Stepwise substitutions in a nanobody against the ATP synthase epsilon chain

The starting design is a 113-residue nanobody that lies across several strands of its target, the ATP synthase epsilon chain from the Patescibacteria group.

Target sequence: MSTFLLEIITPDRVVFSDSVSMVTLPTVAGEIGILAHHIPLFTKIVEGEVKVKKDDGSNFFLAVGSGFIEVTPKKTTILLSSAYKAEELNEAEILEAKKRAEEALRAKPVGEALIAAQNLFMRSTIALNVLNRQKKRGIKPLV

Starting nanobody: DVQLVESGGGLVQPGGSLRLSCAASESIFNIKYLAWYRQGPGEQRELVAVITQRGFTYYADSVKGRFTISRDNAKNMVYLLMSNLRPEDTAVYYCNRIPPKPWGQGTQVTVSS

Structure prediction before any mutation:
Amino acid sequence: MSTFLLEIITPDRVVFSDSVSMVTLPTVAGEIGILAHHIPLFTKIVEGEVKVKKDDGSNFFLAVGSGFIEVTPKKTTILLSSAYKAEELNEAEILEAKKRAEEALRAKPVGEALIAAQNLFMRSTIALNVLNRQKKRGIKPLV
Amino acid sequence: DVQLVESGGGLVQPGGSLRLSCAASESIFNIKYLAWYRQGPGEQRELVAVITQRGFTYYADSVKGRFTISRDNAKNMVYLLMSNLRPEDTAVYYCNRIPPKPWGQGTQVTVSS
């Protein structure tokens, strides 16, 4: 399967840099997949899950904030406001954050407090979904 | 490697405008991604705007419609035009390439209350 160079960067660090067969990412127009020889593209990434398929068939997952992707003939670059590898997520902390968001929403907040509670709920839900997918993957027979 | 030096910060009233400048030590023509970042008091550094070699731009949602990034390859300059400034825009602003290289000193922008 053809590969292409993928670089994933946050403001603080290079998160990933290697040749891959595919990357899947969330955009405002929906989820898109990038393969080798994809036409040039520059577009916004929204919060969600990024999936990277390596050439050995293994998958690498990130819980991500917003950013952009630029596809060029030489490489694909993804810049993200935040990125956490699935194995870096802590379930107890995520569940606690989600509970706090639910409690805050039940208080019927308004204005900035409403927006903050909604954002915490959304980010906690995204992180939990990424973690749960990772747990399902870890339960499957390996070796 | 290219050195990038920020300037143009200062004190400004809410609703005001300010233009930040970023001077490069070498030609920026072949630099694929140039960006402005900011770091507010007690906050992590965040991406504000990006301009690509081909002229495409990206803005953080918090500044979209108010800030404009540009590059002048002939003068080896990157600019950030900030308008309708708010107190939450108060930060040290940094210019860098992507992937980021060692950070410069930055330039302080203070939007008075």

Numbering is sequential along each chain and follows no antibody scheme. In the nanobody's CDR1, Y33 rests on target F68 and T77 and hydrogen bonds to target E70. In CDR2, V50, T52, F56 and Y58 cover the patch around target F42 and F68, while I98, P99 and P100 of CDR3 meet target I9, P11 and L79. The framework also takes part, with Y37 against target P11, L47 against target L79 and D61 in a salt bridge with target K44.

All structures and outcomes here are computed, and none was measured in a lab. Each step modifies the best design so far, called the parent sequence.

The first step, F56Y together with Y58W and written F56->Y/Y58->W, is predicted to boost binding greatly. Position 56 stays on target F42. Y58 lay against target F42, K44, G67 and F68, whereas W58 covers target G67, F68 and S81 and hydrogen bonds to the G67 backbone. Nanobody L47 also reaches target P11, although the D61 salt bridge is lost. The broad indole, with its NH donor, plausibly drives the gain, but it is not tested alone. Both substitutions enter the parent sequence.

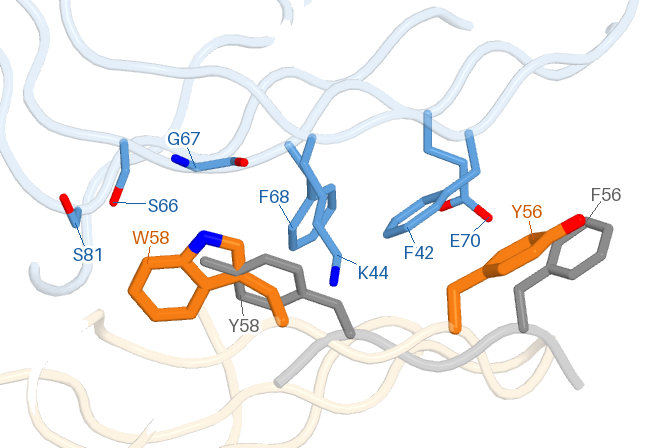
F56->Y/Y58->W near target F42, G67, F68 and S81, with old side chains gray, new ones orange and target residues blue. Each close-up shows one of several predicted models, with close polar atoms joined by dashes; the text goes by what most predictions agree on, which may be fewer bonds.

With W58->Q/P100->K, predicted affinity is much lower. The pair removes the indole from target G67, F68 and S81 and the proline from target D12. The variant cannot be placed reliably on the target, so its contacts are unknown, and the loss of aromatic surface is only a possible cause.

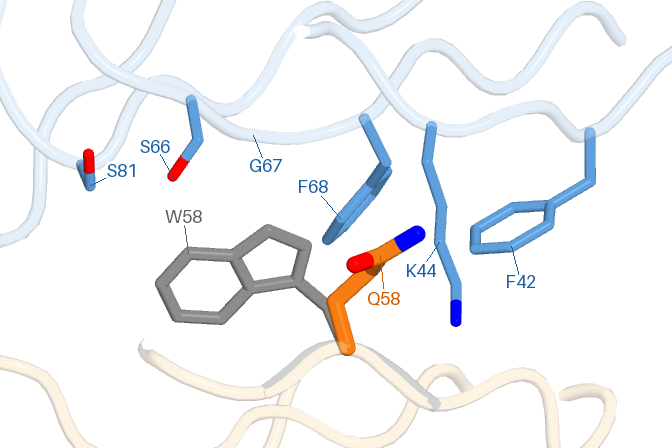
W58->Q laid onto the parent's pose, near target G67, F68 and S81.

K32->R makes predicted affinity higher. The lysine sat near the like charge of target K75. Arginine has the same neighbor, but it lies against that side chain, forms a salt bridge with target E70 and hydrogen bonds to target T77. Its longer reach and multiple donors appear to suit this polar patch. Nanobody L47 also regains contact with target L79, and R32 is carried forward.

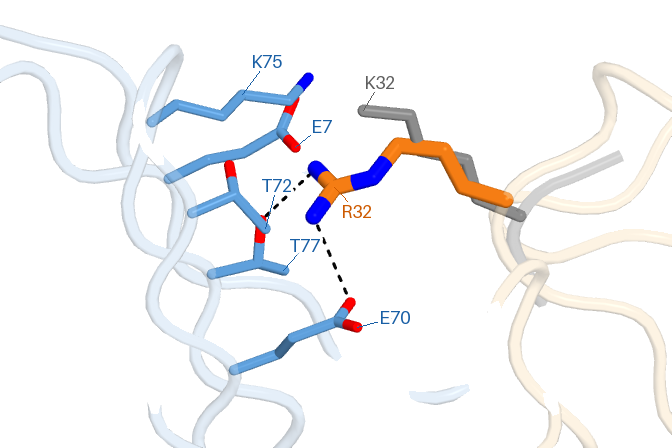
K32->R beside target E70, K75 and T77.

Y33->Q/I98->A is predicted to diminish binding sharply. Q33 keeps the hydrogen bond to target E70 but gives up the ring's contacts with target I9, F68 and T77. A98 only grazes target I9 and L79, where isoleucine rested on the latter. The nanobody shifts, and R32 loses its salt bridge and hydrogen bond. Both substitutions remove nonpolar bulk, so either could be responsible.

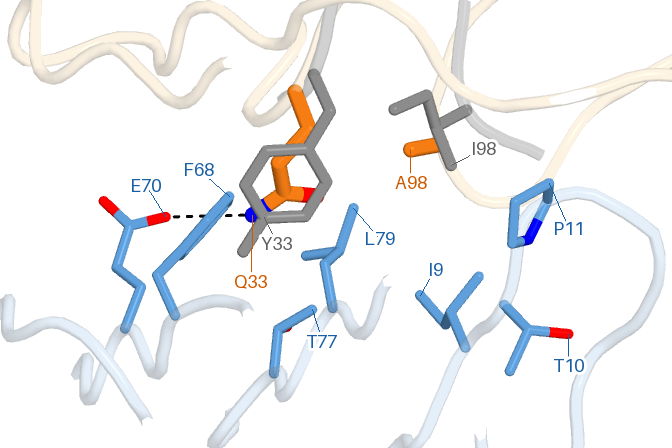
Y33->Q/I98->A among target I9, F68, E70, T77 and L79.

For Y33->F/V50->I, predicted affinity is far lower. Phenylalanine lacks the hydroxyl that bonded to target E70, and isoleucine adds a carbon where valine met target F68. No dependable model of the complex emerges, so this step cannot distinguish a missing bond from crowding.

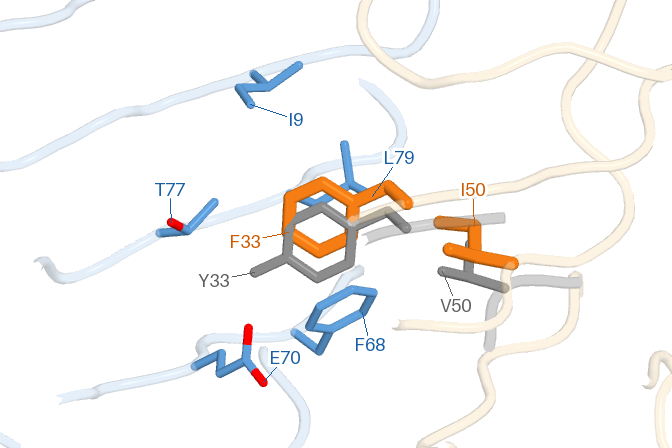
Y33->F/V50->I with target F68, E70 and L79.

The single substitution P99->S is predicted to diminish binding greatly. Proline only brushed target D12, R13 and V14, and serine holds no consistent contact. Further away, R32 lets go of target K75 and T77, and nanobody Y37 loses a hydrogen bond that it makes to the target P11 backbone in the parent. Proline restricts the backbone, so it may matter mainly by holding CDR3 in shape.

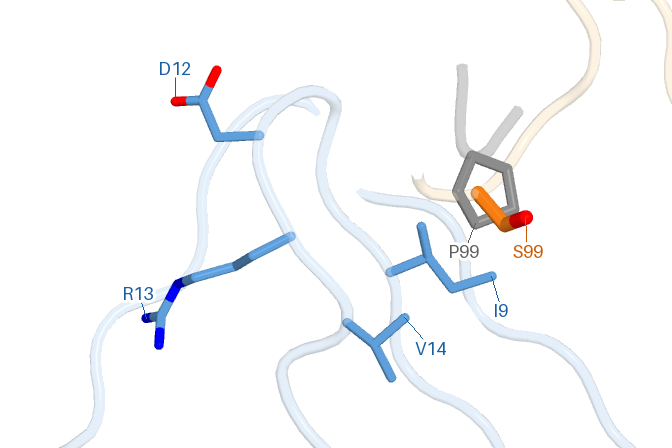
P99->S near target D12, R13 and V14.

After I98->F, predicted affinity is much lower. Isoleucine touched target L79, and the ring extends to target I9, T10 and P11 as well. However, the bond from Y37 to target P11 disappears, as does the contact of L47 with target L79. The bulky ring seems to gain its contacts at its neighbors' expense.

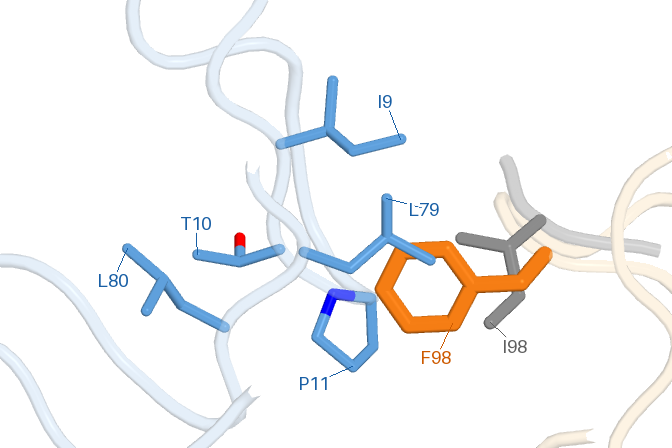
I98->F beside target I9, T10, P11 and L79.

R54->T/Y56->M gives lower predicted affinity. R54 was at the fringe of target P40 and E70, and threonine finds no lasting partner. M56 still lies on target F42. A flexible chain may match that ring less well than another aromatic does, but the contacts change too little to settle the cause.

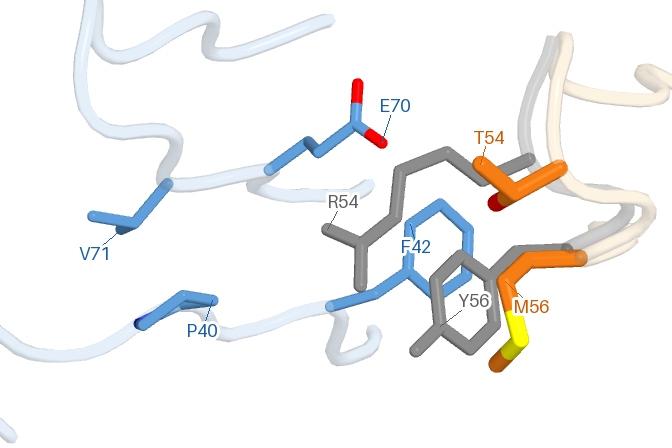
R54->T/Y56->M near target P40, F42 and E70.

The step T57->W/W58->L is predicted to diminish binding severely. Position 57 remains marginal, only skimming target F42. L58 settles on target F42, T43, K44 and F68, without the indole's bond to target G67 or its contact with target S81. The nanobody moves, and both R32 and Y37 lose hydrogen bonds. A tryptophan next door apparently cannot stand in for W58.

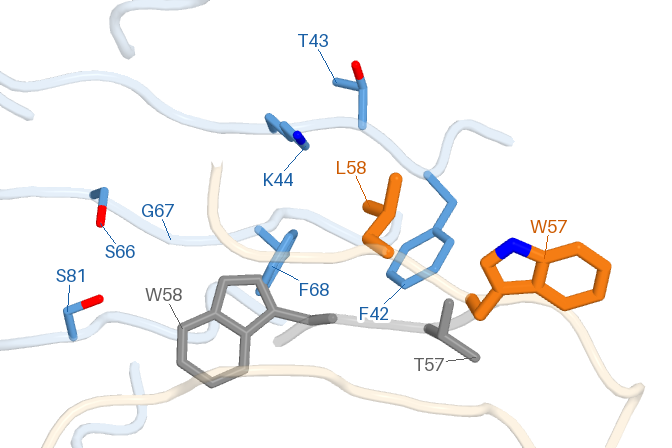
T57->W/W58->L with target F42, K44, G67 and F68.

Under R54->N/P100->V, predicted affinity is far lower. N54 gains a hydrogen bond to target E70, which arginine hardly reached. V100 trades proline's contact with target D12 for contact and a backbone hydrogen bond with target P11. Meanwhile Y37 loses its bond to that same residue, L47 leaves target L79, and T52 moves from target F42 to F68. The new bonds seem not to repay the disturbance.

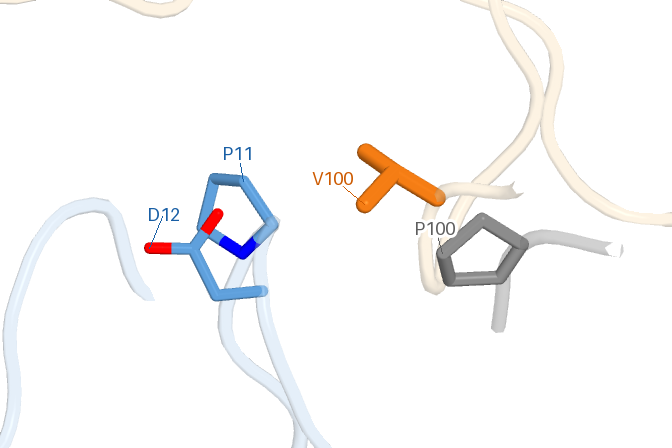
P100->V beside target P11 and D12.

T57->V leaves predicted affinity about the same. The two side chains are similar in shape, and both merely graze target F42 and K44, suggesting that the hydroxyl contributes little. The parent sequence keeps T57.

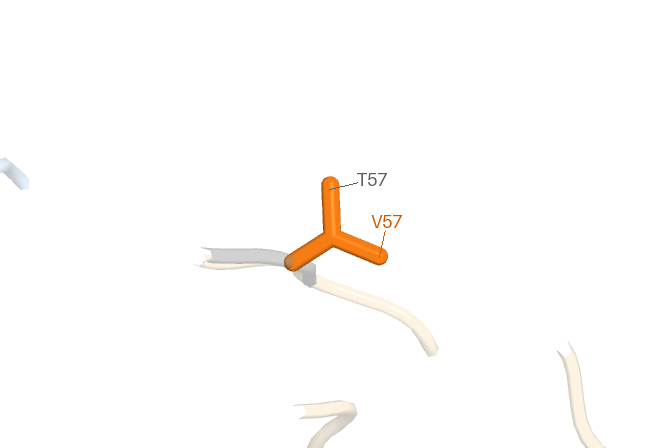
T57->V, with no target residue near enough to draw.

Y56->K/P99->F is predicted to diminish binding strongly. K56 remains against target F42, and F99 presses on target R13 and V14, which proline only approached. The hydrogen bonds from R32 to target T77 and from Y37 to target P11 vanish, as they did with serine at 99. This fits a shaping role for proline, though losing the ring at 56 may also contribute.

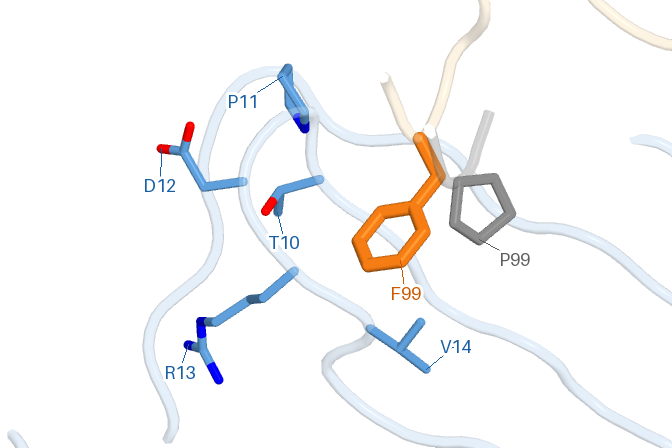
P99->F near target D12, R13 and V14.

With V50->I alone, predicted affinity is much lower. Isoleucine keeps valine's contact with target F68 and adds target L79. Yet L47 loses target L79, T52 loses target F42, and W58 no longer bonds to target G67. The site appears too tight for an extra carbon, which could also account for the earlier result with Y33->F/V50->I.

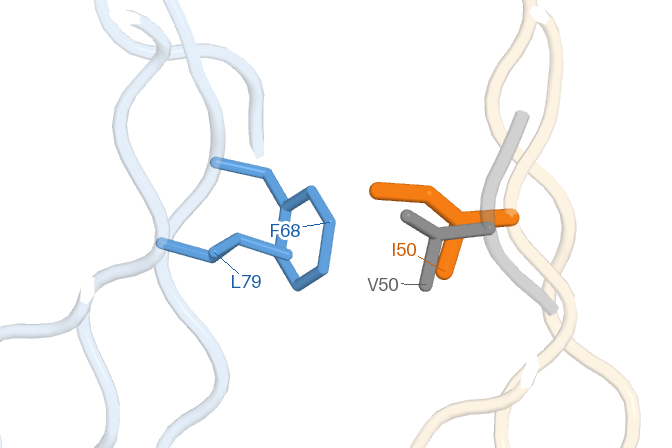
V50->I against target F68 and L79.

Y56->F/I98->L is predicted to boost binding. Position 56 returns to its starting residue and stays on target F42. Leucine keeps isoleucine's contact with target L79 and adds target I9 and P11, while P99 also reaches target I9. Unlike F98, it does so with the Y37 hydrogen bond intact. A better shape at 98 is the likelier explanation, although the two effects are not separated. Both substitutions join the parent sequence.

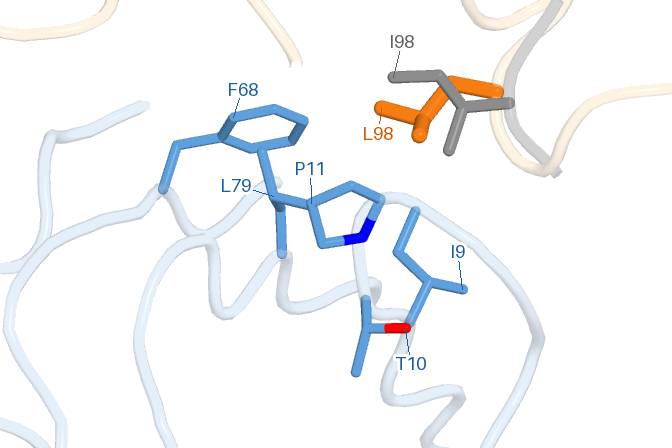
I98->L among target I9, P11 and L79.

Following P100->G, predicted affinity is essentially unchanged. Glycine gives up proline's contact with target D12 but forms a backbone hydrogen bond with target P11, and P99 takes over the lost contact. The exchange looks roughly even, and P100 stays.

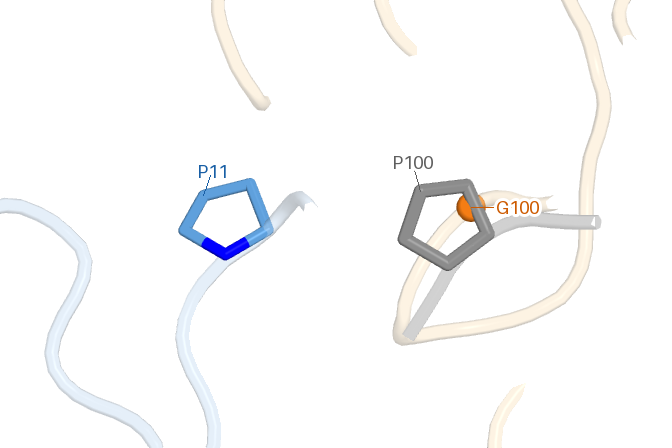
P100->G beside target P11, with the parent laid onto the variant's pose.

The best design overall differs from the start by K32->R/Y58->W/I98->L. Its predicted affinity is much higher, and its interface is modelled with confidence.

Final nanobody: DVQLVESGGGLVQPGGSLRLSCAASESIFNIRYLAWYRQGPGEQRELVAVITQRGFTWYADSVKGRFTISRDNAKNMVYLLMSNLRPEDTAVYYCNRLPPKPWGQGTQVTVSS

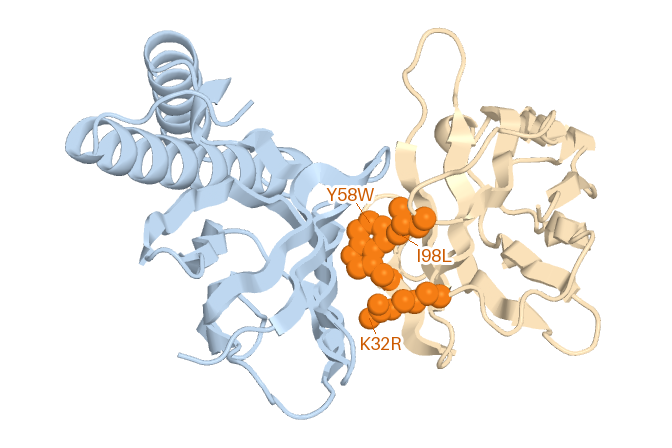
The final complex, with the target pale blue, the nanobody pale orange and the side chains of K32->R/Y58->W/I98->L as orange spheres.

Against this target, the predictions favor closely fitted nonpolar side chains supported by a few polar bonds. The preferred designs have an aromatic ring at 56 on target F42 and tryptophan at 58, covering target F68 and bonding to the target G67 backbone. They meet target E70 and T77 with arginine at 32 and tyrosine at 33. Around target I9, P11 and L79, they use leucine at 98 alongside framework Y37 and L47. Valine is favored at 50 and proline at 99, whereas 57 tolerates valine and 100 tolerates glycine.

The predictions disfavor extra bulk at 50, an aromatic ring at 98 and replacement of P99. Variants lacking Y33 or W58 also fare poorly, though each carries a second substitution. Above all, they disfavor adding a local contact at the cost of the hydrogen bonds that R32, Y37 and W58 already make to the target.